Engineer: A tyrosine on a target strand sits amid the site, facing both a strand and a helix of my 79-residue minibinder. The target is a PX domain-containing protein from Rotaria.

Target: MASITKDNELRSFDVPEIARHPSGHTIYKIVLQITPKEFTENSYQLVYWKRYSDIRKLYDILHRYHQAILRPEKFPNFPNKSSYMERFNPTIVEERRLATKEFLNFALKYLYLYTHDAYINFFKNV

Starting binder: MTKLEQLVEAMEQVDGVTVEASEEDGRIELIITQENASPVYPTFPSSFVENRIDPILEVLRRDGGYYDAEELARAMFRA

This is the structural model for those sequences.
Amino acid sequence: MASITKDNELRSFDVPEIARHPSGHTIYKIVLQITPKEFTENSYQLVYWKRYSDIRKLYDILHRYHQAILRPEKFPNFPNKSSYMERFNPTIVEERRLATKEFLNFALKYLYLYTHDAYINFFKNV
Amino acid sequence: MTKLEQLVEAMEQVDGVTVEASEEDGRIELIITQENASPVYPTFPSSFVENRIDPILEVLRRDGGYYDAEELARAMFRA
């Protein structure tokens, strides 16, 4: 689903893939697709691999900020933290994947979210 | 030298940038890799490069030395 744009781009997130890091935790492939409005057959993608705890941290910061500035929009739900064994459960992993996709696309709709320092720092490539 | 090869060469002038290119079914896919950054994956019709190589090269030669991989992809599409 195409999401909110800067003036001249369409941006959307997908979370198409999950992997197991050699250290034993699950990592999620986050794909940002950027399509220029002038050339809709062109696009480029940025790829980020993130563990659930990092995604959850971003979610908590942005959700609290949304509430603190009294925004009327319903913020998406996000799965609670689980025990270590539950984070490898395929049902839990799929719930987290879908929730991540929904949350990141929600954040693209609102300037106060996608310009927030936490959001920007989450996508820095280092 | 093909227009695609000229594009790749121009992008690779940036320090630490490597560009892999493939073409299939009239579309080009690039992988722009740079040290300490995630790869960037542009895709576009072959005709896009054929029709716009000269303005793309002008922008990259003028400004490209300061671009990271994402900026290279964006600049190519906005040239």
């Amino acid at each position: 689903m195409a999401s909110i744009t800067k003036d001249n781009e369409l941006r959307s997130f997908d979370v198409p893939e999950i992997a197991r890091h050699p250290s034993g935790h699950t990592i999620y492939k986050i794909v940002l697709q950027i399509t220029p409005k002038e050339f809709t057959e062109n696009s480029y993608q940025l790829v980020y691999w993130k563990r659930y705890s990092d995604i959850r941290k971003l979610y908590d910061i942005l959700h609290r900020y949304h509430q603190a500035i009294l925004r009327p929009e319903k913020f998406p739900n996000f799965p609670n933290k689980s025990s270590y064994m539950e984070r490898f459960n395929p049902t839990i992993v799929e719930e987290r994947r879908l929730a991540t996709k929904e949350f990141l696309n929600f954040a693209l709709k609102y300037l106060y979210l996608y310009t927030h320092d936490a959001y920007i720092n989450f996508f820095k490539n280092v | 030298m093909t227009k695609l090869e000229q594009l790749v060469e121009a992008m690779e002038q940036v320090d630490g940038v490597t560009v892999e290119a493939s073409e299939e079914d009239g579309r080009i896919e690039l992988i722009i890799t740079q040290e300490n950054a995630s790869p960037v994956y542009p895709t576009f019709p072959s005709s896009f490069v054929e029709n716009r190589i000269d303005p793309i090269l002008e922008v990259l030669r003028r400004d490209g030395g300061y671009y990271d991989a994402e900026e290279l992809a964006r600049a190519m599409f906005r040239a």

Analyst: That is target Tyr44. The binder's third strand pairs with the target backbone at Ser43 and Gln45, while its third helix covers the tyrosine. All structures and outcomes here are computed predictions, plausible but unconfirmed by measurement.

Engineer: The first step is Y41V with A73V. Binder Tyr41 pairs with target Gln45 and lies against it and Val47, while helix residue Ala73 meets target Tyr44. Does this at least match the start?

Analyst: It is predicted to surpass it, and becomes the baseline. Val41 keeps only the backbone bond, and Val73 still meets the tyrosine. Binder Pro39 gains a backbone bond to target Val47, so longer strand pairing may help, though neither substitution is isolated.

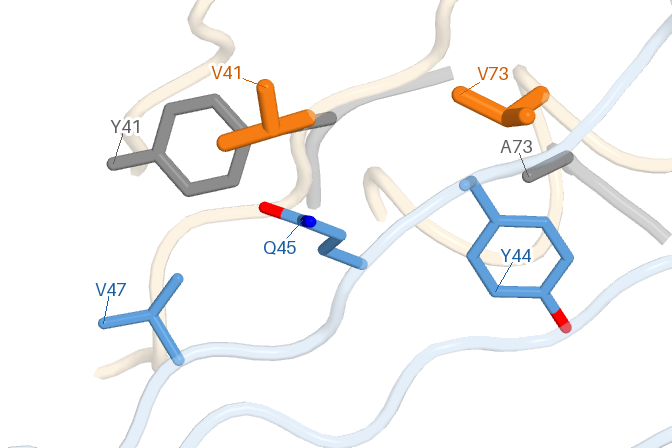
Y41V and A73V, old side chains gray and new orange, with target Tyr44, Gln45 and Val47 in blue. Only one of the repeated predictions is pictured each time, with dashes for its possible hydrogen bonds; the description keeps to bonds found in a majority of the models.

Engineer: S38P replaces a loop serine that hydrogen-bonds to the backbone of target Val47 and touches Tyr48. A colleague expects weaker binding. Do you?

Analyst: No, predicted binding is stronger, and the substitution stays. Pro38 gives up that bond and rests against target Tyr48 and Val126. Its ring probably stiffens the loop and suits the aromatic neighbour.

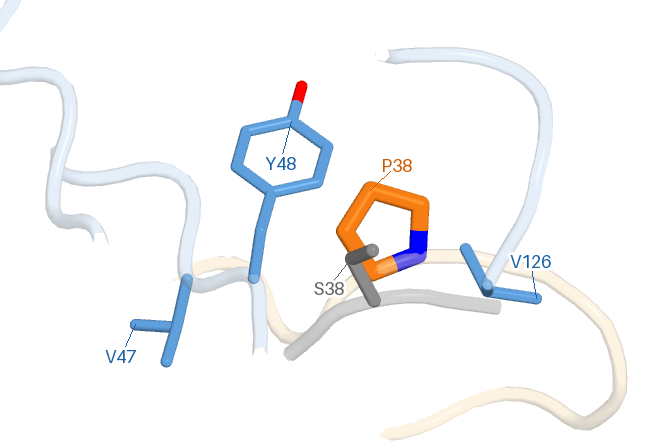
S38P beside target Val47, Tyr48 and Val126.

Engineer: Verdict on P38K, V41A, E70K and F77I? Besides that proline and the strand-pairing valine, these replace helix residues Glu70, on target Tyr44 and Leu46, and Phe77, on target Asn42, Ser43 and Tyr44.

Analyst: Strongly detrimental in the prediction, with no reliable bound arrangement. Several packing surfaces change together, so the cause is unresolved.

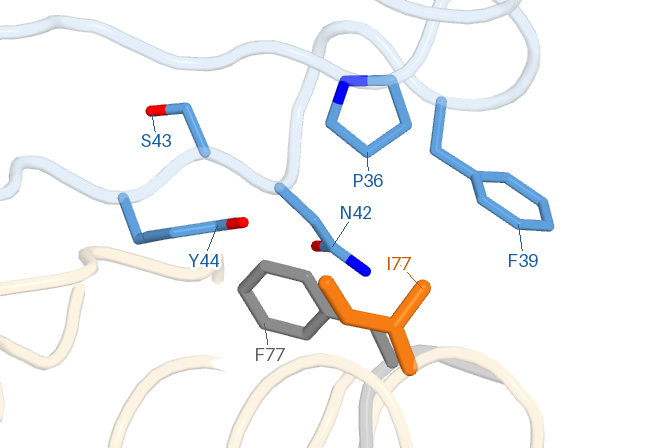
F77I laid onto the earlier design's pose, near target Phe39, Asn42 and Tyr44.

Engineer: How is binding affected by A37G, P55D, Y66F and R74L? Ala37 grazes target Val126, and Pro55 and Tyr66 make no lasting contact. Arg74 bonds to target Tyr44 and salt-bridges Glu9, but sits near target Arg11.

Analyst: Positively, as modelled, and all four join the baseline. Leu74 lies against target Tyr44, and the other three lack steady contacts. Binder Phe77 and Arg78 now reach target Phe39, and Arg78 salt-bridges target Glu38. Relieving charge repulsion may contribute, but the credit belongs to the group.

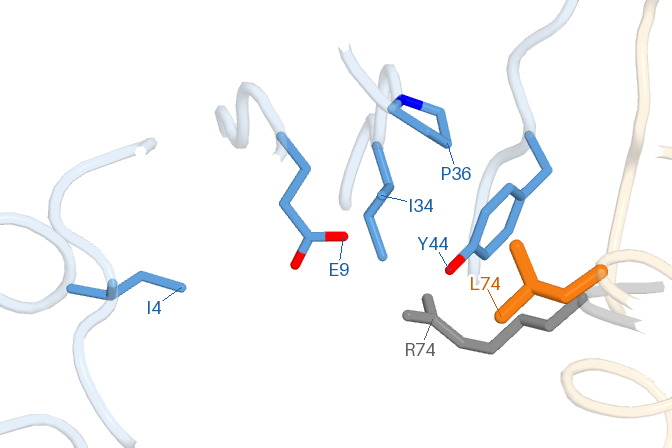
R74L beside target Glu9, Ile34, Pro36 and Tyr44.

Engineer: V40K changes a strand valine lying against target Tyr44 and Leu46. Is it worse than the baseline?

Analyst: Yes, predicted to be far worse, with no dependable placement. Lysine likely brings too much length and an unpaired charge into a hydrophobic contact.

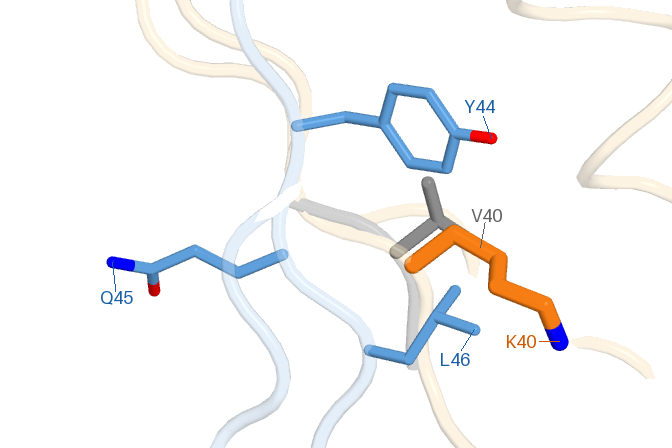
V40K beside target Tyr44, Gln45 and Leu46.

Engineer: Do P42L and R78L improve complementarity? Strand residue Pro42 skims target Ser43 and Tyr44, while Arg78 engages target Glu38 and Phe39.

Analyst: No, predicted binding worsens greatly. Leu42 meets target Tyr44 and Leu78 meets Phe39, but the salt bridge goes, and binder Phe44 and Pro45 lose their contacts. Lost charge pairing or a shifted strand could be responsible.

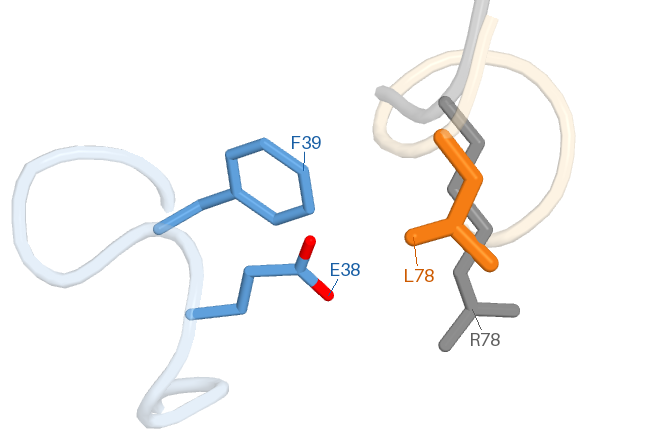
R78L beside target Glu38 and Phe39.

Engineer: T43K replaces a strand threonine whose backbone pairs with target Ser43. I need at least baseline performance. Does it qualify?

Analyst: Yes, it is a predicted match, though the baseline keeps threonine. Lys43 makes the same bond, which plausibly depends little on the side chain.

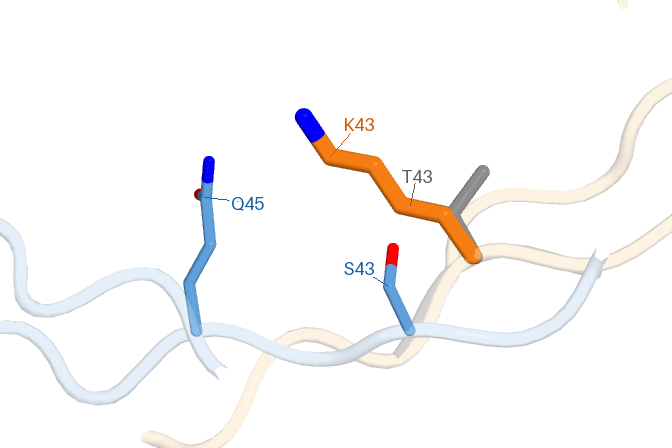
T43K beside target Ser43 and Gln45.

Engineer: P39L changes the loop proline that touches and backbone-pairs with target Val47. Is binding poorer, as my colleague suspects?

Analyst: No, predicted binding is comparable, and the baseline stands. Leu39 preserves both interactions, suggesting that the ring is dispensable here. Binder Pro38 gains target Leu46, while Val40 loses target Tyr44.

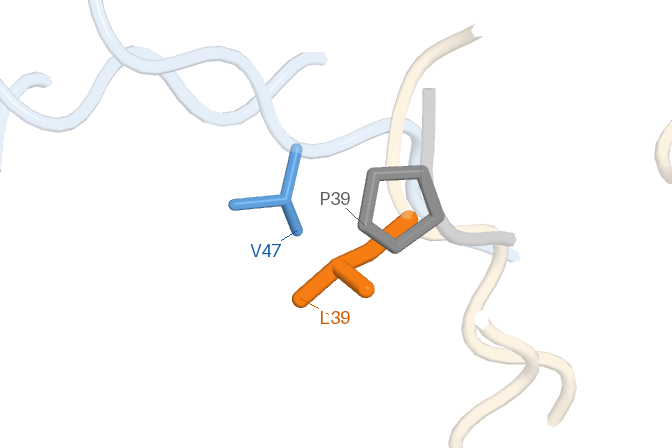
P39L beside target Val47.

Engineer: Verdict on F77W? Phe77 currently nestles against target Phe39, Asn42 and Ser43.

Analyst: Neutral in the prediction, and not carried forward. Trp77 adds target Pro36 and Tyr44, but binder Val73, Leu74 and Arg78 lose packing. The larger ring seems to gain at its neighbours' expense.

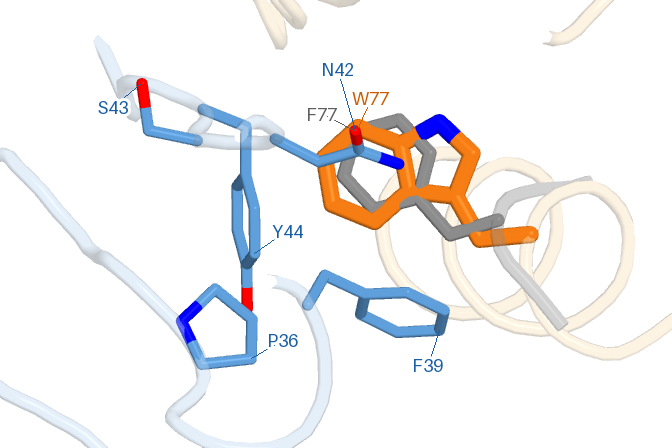
F77W beside target Pro36, Phe39, Asn42 and Tyr44.

Engineer: How do F48Q, E70M, L74M and R78K affect binding? Phe48, in the second helix, brushes target Asn42. Glu70 hydrogen-bonds to target Tyr44, Leu74 leans on that ring, and Arg78 pairs with target Glu38.

Analyst: Negatively, as modelled. Gln48 bonds to target Asn42, Met70 retains its packing, Met74 shifts to target Pro36 and Phe39, and Lys78 touches Phe39. Losing the tyrosine hydrogen bond and the salt bridge may outweigh the gains.

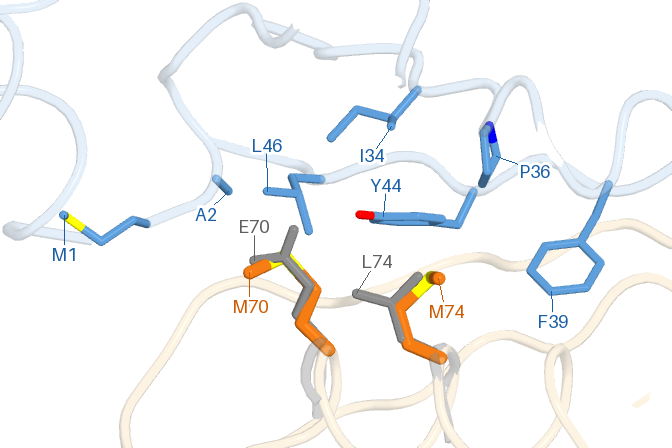
E70M and L74M beside target Pro36, Phe39, Tyr44 and Leu46.

Engineer: Is P42F with E70F worse than the baseline? Both original residues flank target Tyr44, the proline loosely and the glutamate with a hydrogen bond.

Analyst: Yes, far worse by prediction, and no convincing complex forms. Two bulky rings might crowd the tyrosine, but there are no contacts to confirm that.

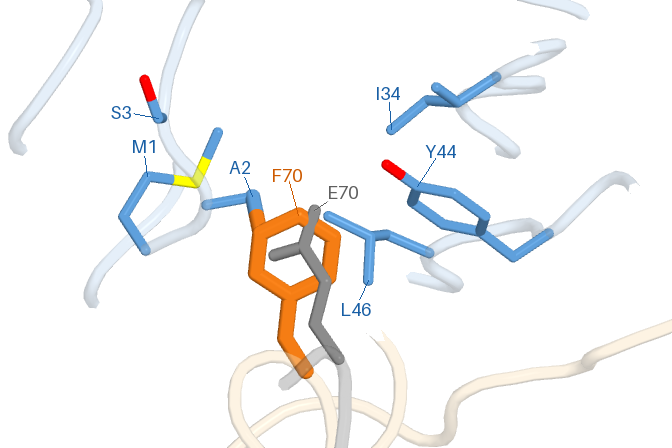
E70F beside target Ile34, Tyr44 and Leu46.

Engineer: Do E70R and F77I improve the fit? Glu70 covers target Tyr44 and Leu46, and Phe77 covers target Phe39, Asn42 and Ser43.

Analyst: No, computed binding drops sharply. Arg70 keeps the tyrosine bond and salt-bridges target Glu9 but leaves Leu46. Ile77 misses target Ser43, and binder Arg78 loses its salt bridge. The new charge pair apparently cannot compensate.

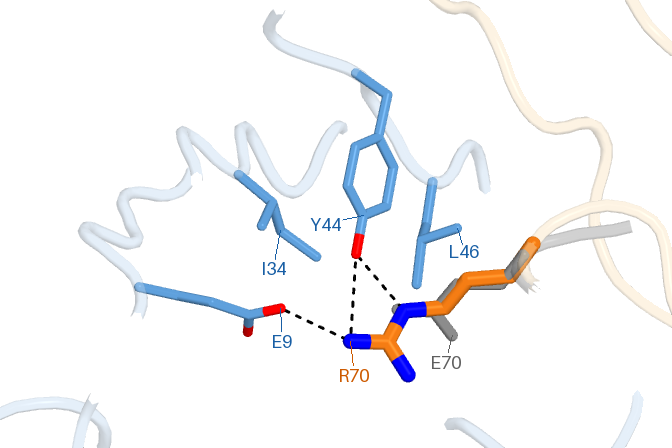
E70R beside target Glu9, Tyr44 and Leu46.

Engineer: P45L and F77L replace the strand proline on target Glu41 and that same phenylalanine. Does this reach the baseline?

Analyst: No, it is predicted to fall far short. Leu45 keeps target Glu41 and adds a backbone hydrogen bond to Asn42, while Leu77 loses target Ser43. Lost rigidity or aromatic surface may matter, but these modest contact changes hardly explain the drop.

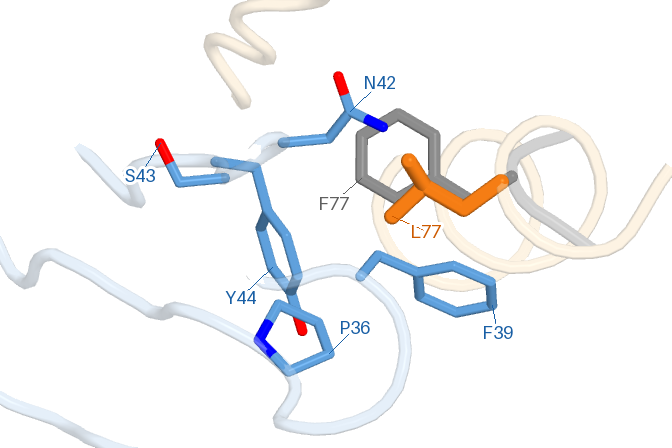
F77L beside target Phe39, Asn42 and Ser43.

Engineer: Consider P38K, F44Y, L74I and F77Y, where the originals touch target Tyr48, Asn42, Tyr44 and Phe39, respectively. My colleague expects poorer binding. Agreed?

Analyst: Yes, predicted binding is much poorer, with no trustworthy pose. Added hydroxyls could be costly to bury, or the loop could loosen, but these effects cannot be separated.

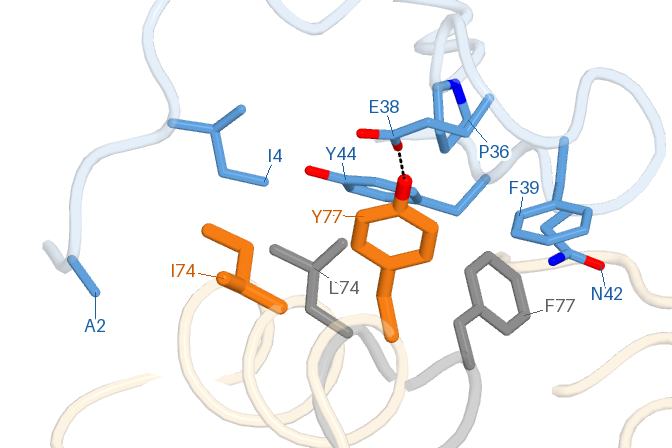
F77Y and L74I beside target Pro36, Phe39, Asn42 and Tyr44.

Engineer: Verdict on P38T, F48M, V73L and L74D? Pro38 meets target Tyr48, Phe48 grazes target Asn42, and Val73 and Leu74 cover target Tyr44.

Analyst: Heavily detrimental, as computed, and the binder's placement is uncertain. Aspartate against an aromatic face is one plausible cause among several.

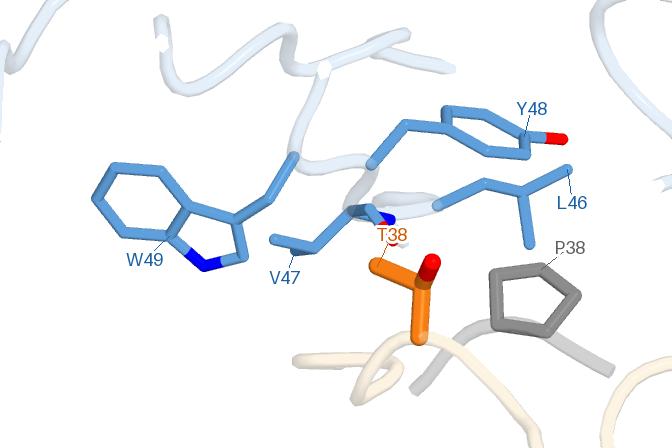
P38T laid onto the earlier design's pose, near target Leu46, Val47 and Tyr48.

Engineer: What do R27K, P42L, F44I and E70H do to binding? Arg27, in the second strand, bonds to the backbone of target Glu41. Phe44 meets target Asn42, and Pro42 and Glu70 border target Tyr44.

Analyst: They greatly weaken it in the prediction. Leu42 and His70 contact the tyrosine, but Lys27 disengages and Ile44 scarcely reaches target Asn42. Binder Thr43 loses its backbone bond, suggesting that this end of the strand peels away.

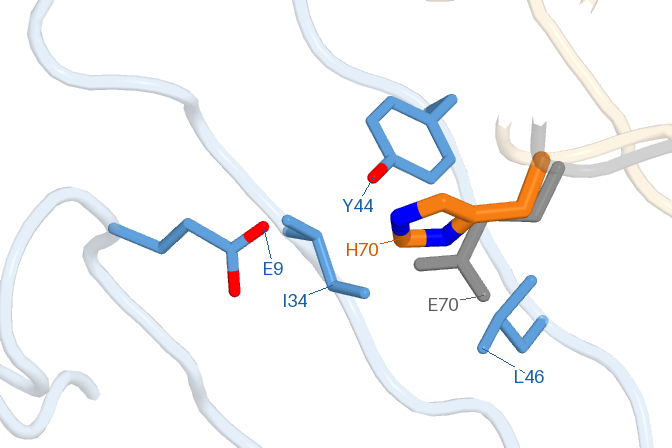
E70H beside target Glu9, Tyr44 and Leu46.

Engineer: Is F77E with R78E worse than the baseline? Both originals touch target Phe39, and the arginine pairs with target Glu38.

Analyst: Yes, predicted to be much worse, without a credible docking arrangement. Two acids probably suit neither the aromatic ring nor the negative charge of this target loop.

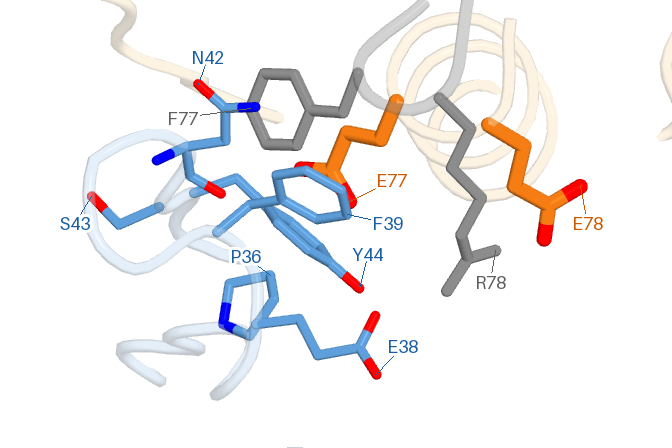
F77E and R78E beside target Glu38, Phe39 and Asn42.

Engineer: Does F77E alone improve complementarity where the ring meets target Phe39, Asn42 and Ser43?

Analyst: No, modelled binding worsens severely. Glu77 retains only target Asn42, and binder Arg78 loses its salt bridge. This substitution is enough to cause a large loss, likely because the ring both packs and positions its neighbours.

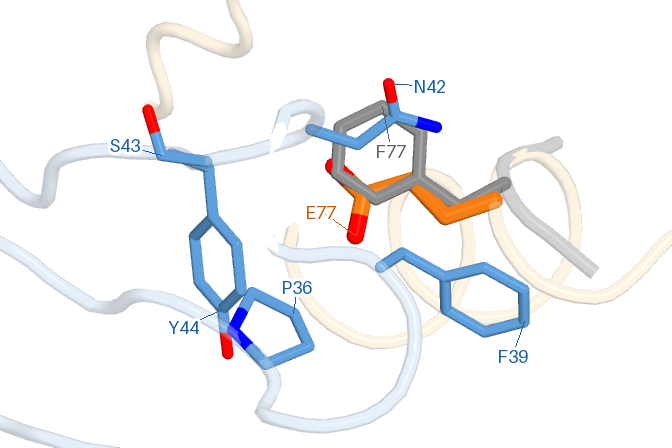
F77E beside target Phe39, Asn42 and Ser43.

Engineer: Take P38D, V41Y, L72M and L74R. Pro38 touches target Tyr48, Val41 pairs with target Gln45, Leu72 has no stable contact, and Leu74 covers target Tyr44. Does this meet the baseline?

Analyst: No, the prediction puts it far below. Asp38 bonds to target Asn125, Met72 stays unengaged, and Tyr41 and Arg74 resume their earlier contacts, including the arginine's approach to target Arg11. Binder Pro39 loses target Val47, so shorter strand pairing and renewed repulsion may both contribute.

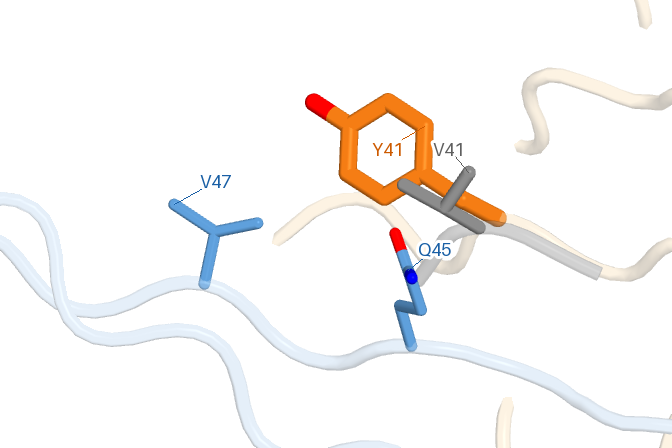
V41Y beside target Gln45 and Val47.

Engineer: Which design is best overall?

Analyst: The one carrying A37G, S38P, Y41V, P55D, Y66F, A73V and R74L. It is predicted to be far better than the start, with a confidently modelled interface.

Its sequence: MTKLEQLVEAMEQVDGVTVEASEEDGRIELIITQENGPPVVPTFPSSFVENRIDDILEVLRRDGGFYDAEELVLAMFRA

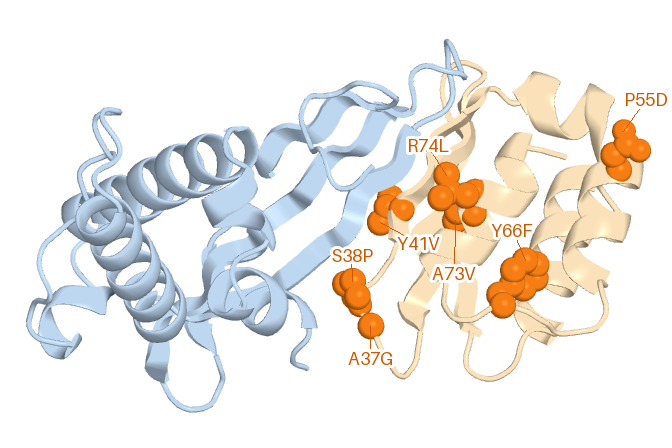
The final complex, target pale blue and binder pale orange, with side chains that differ from the start as orange spheres.

Engineer: What does this target want from a binder?

Analyst: The predictions favor backbone pairing from binder positions 39, 41 and 43 to target Val47, Gln45 and Ser43. Leucine is tolerated at 39 and lysine at 43. Alongside, they favor Pro38 against target Tyr48, and hydrophobic Val40, Val73 and Leu74 around target Tyr44, with Glu70 hydrogen-bonding to it. Near target Phe39, they favor phenylalanine or tryptophan at binder position 77, with Arg78 pairing with target Glu38.

The clearest things to avoid in the binder are lysine at 40 and glutamate at 77, both of which put charge where nonpolar packing was. Replacing binder Pro42, Glu70, Leu74 or Arg78 also accompanies predicted losses, but only alongside other substitutions, so those preferences are less certain.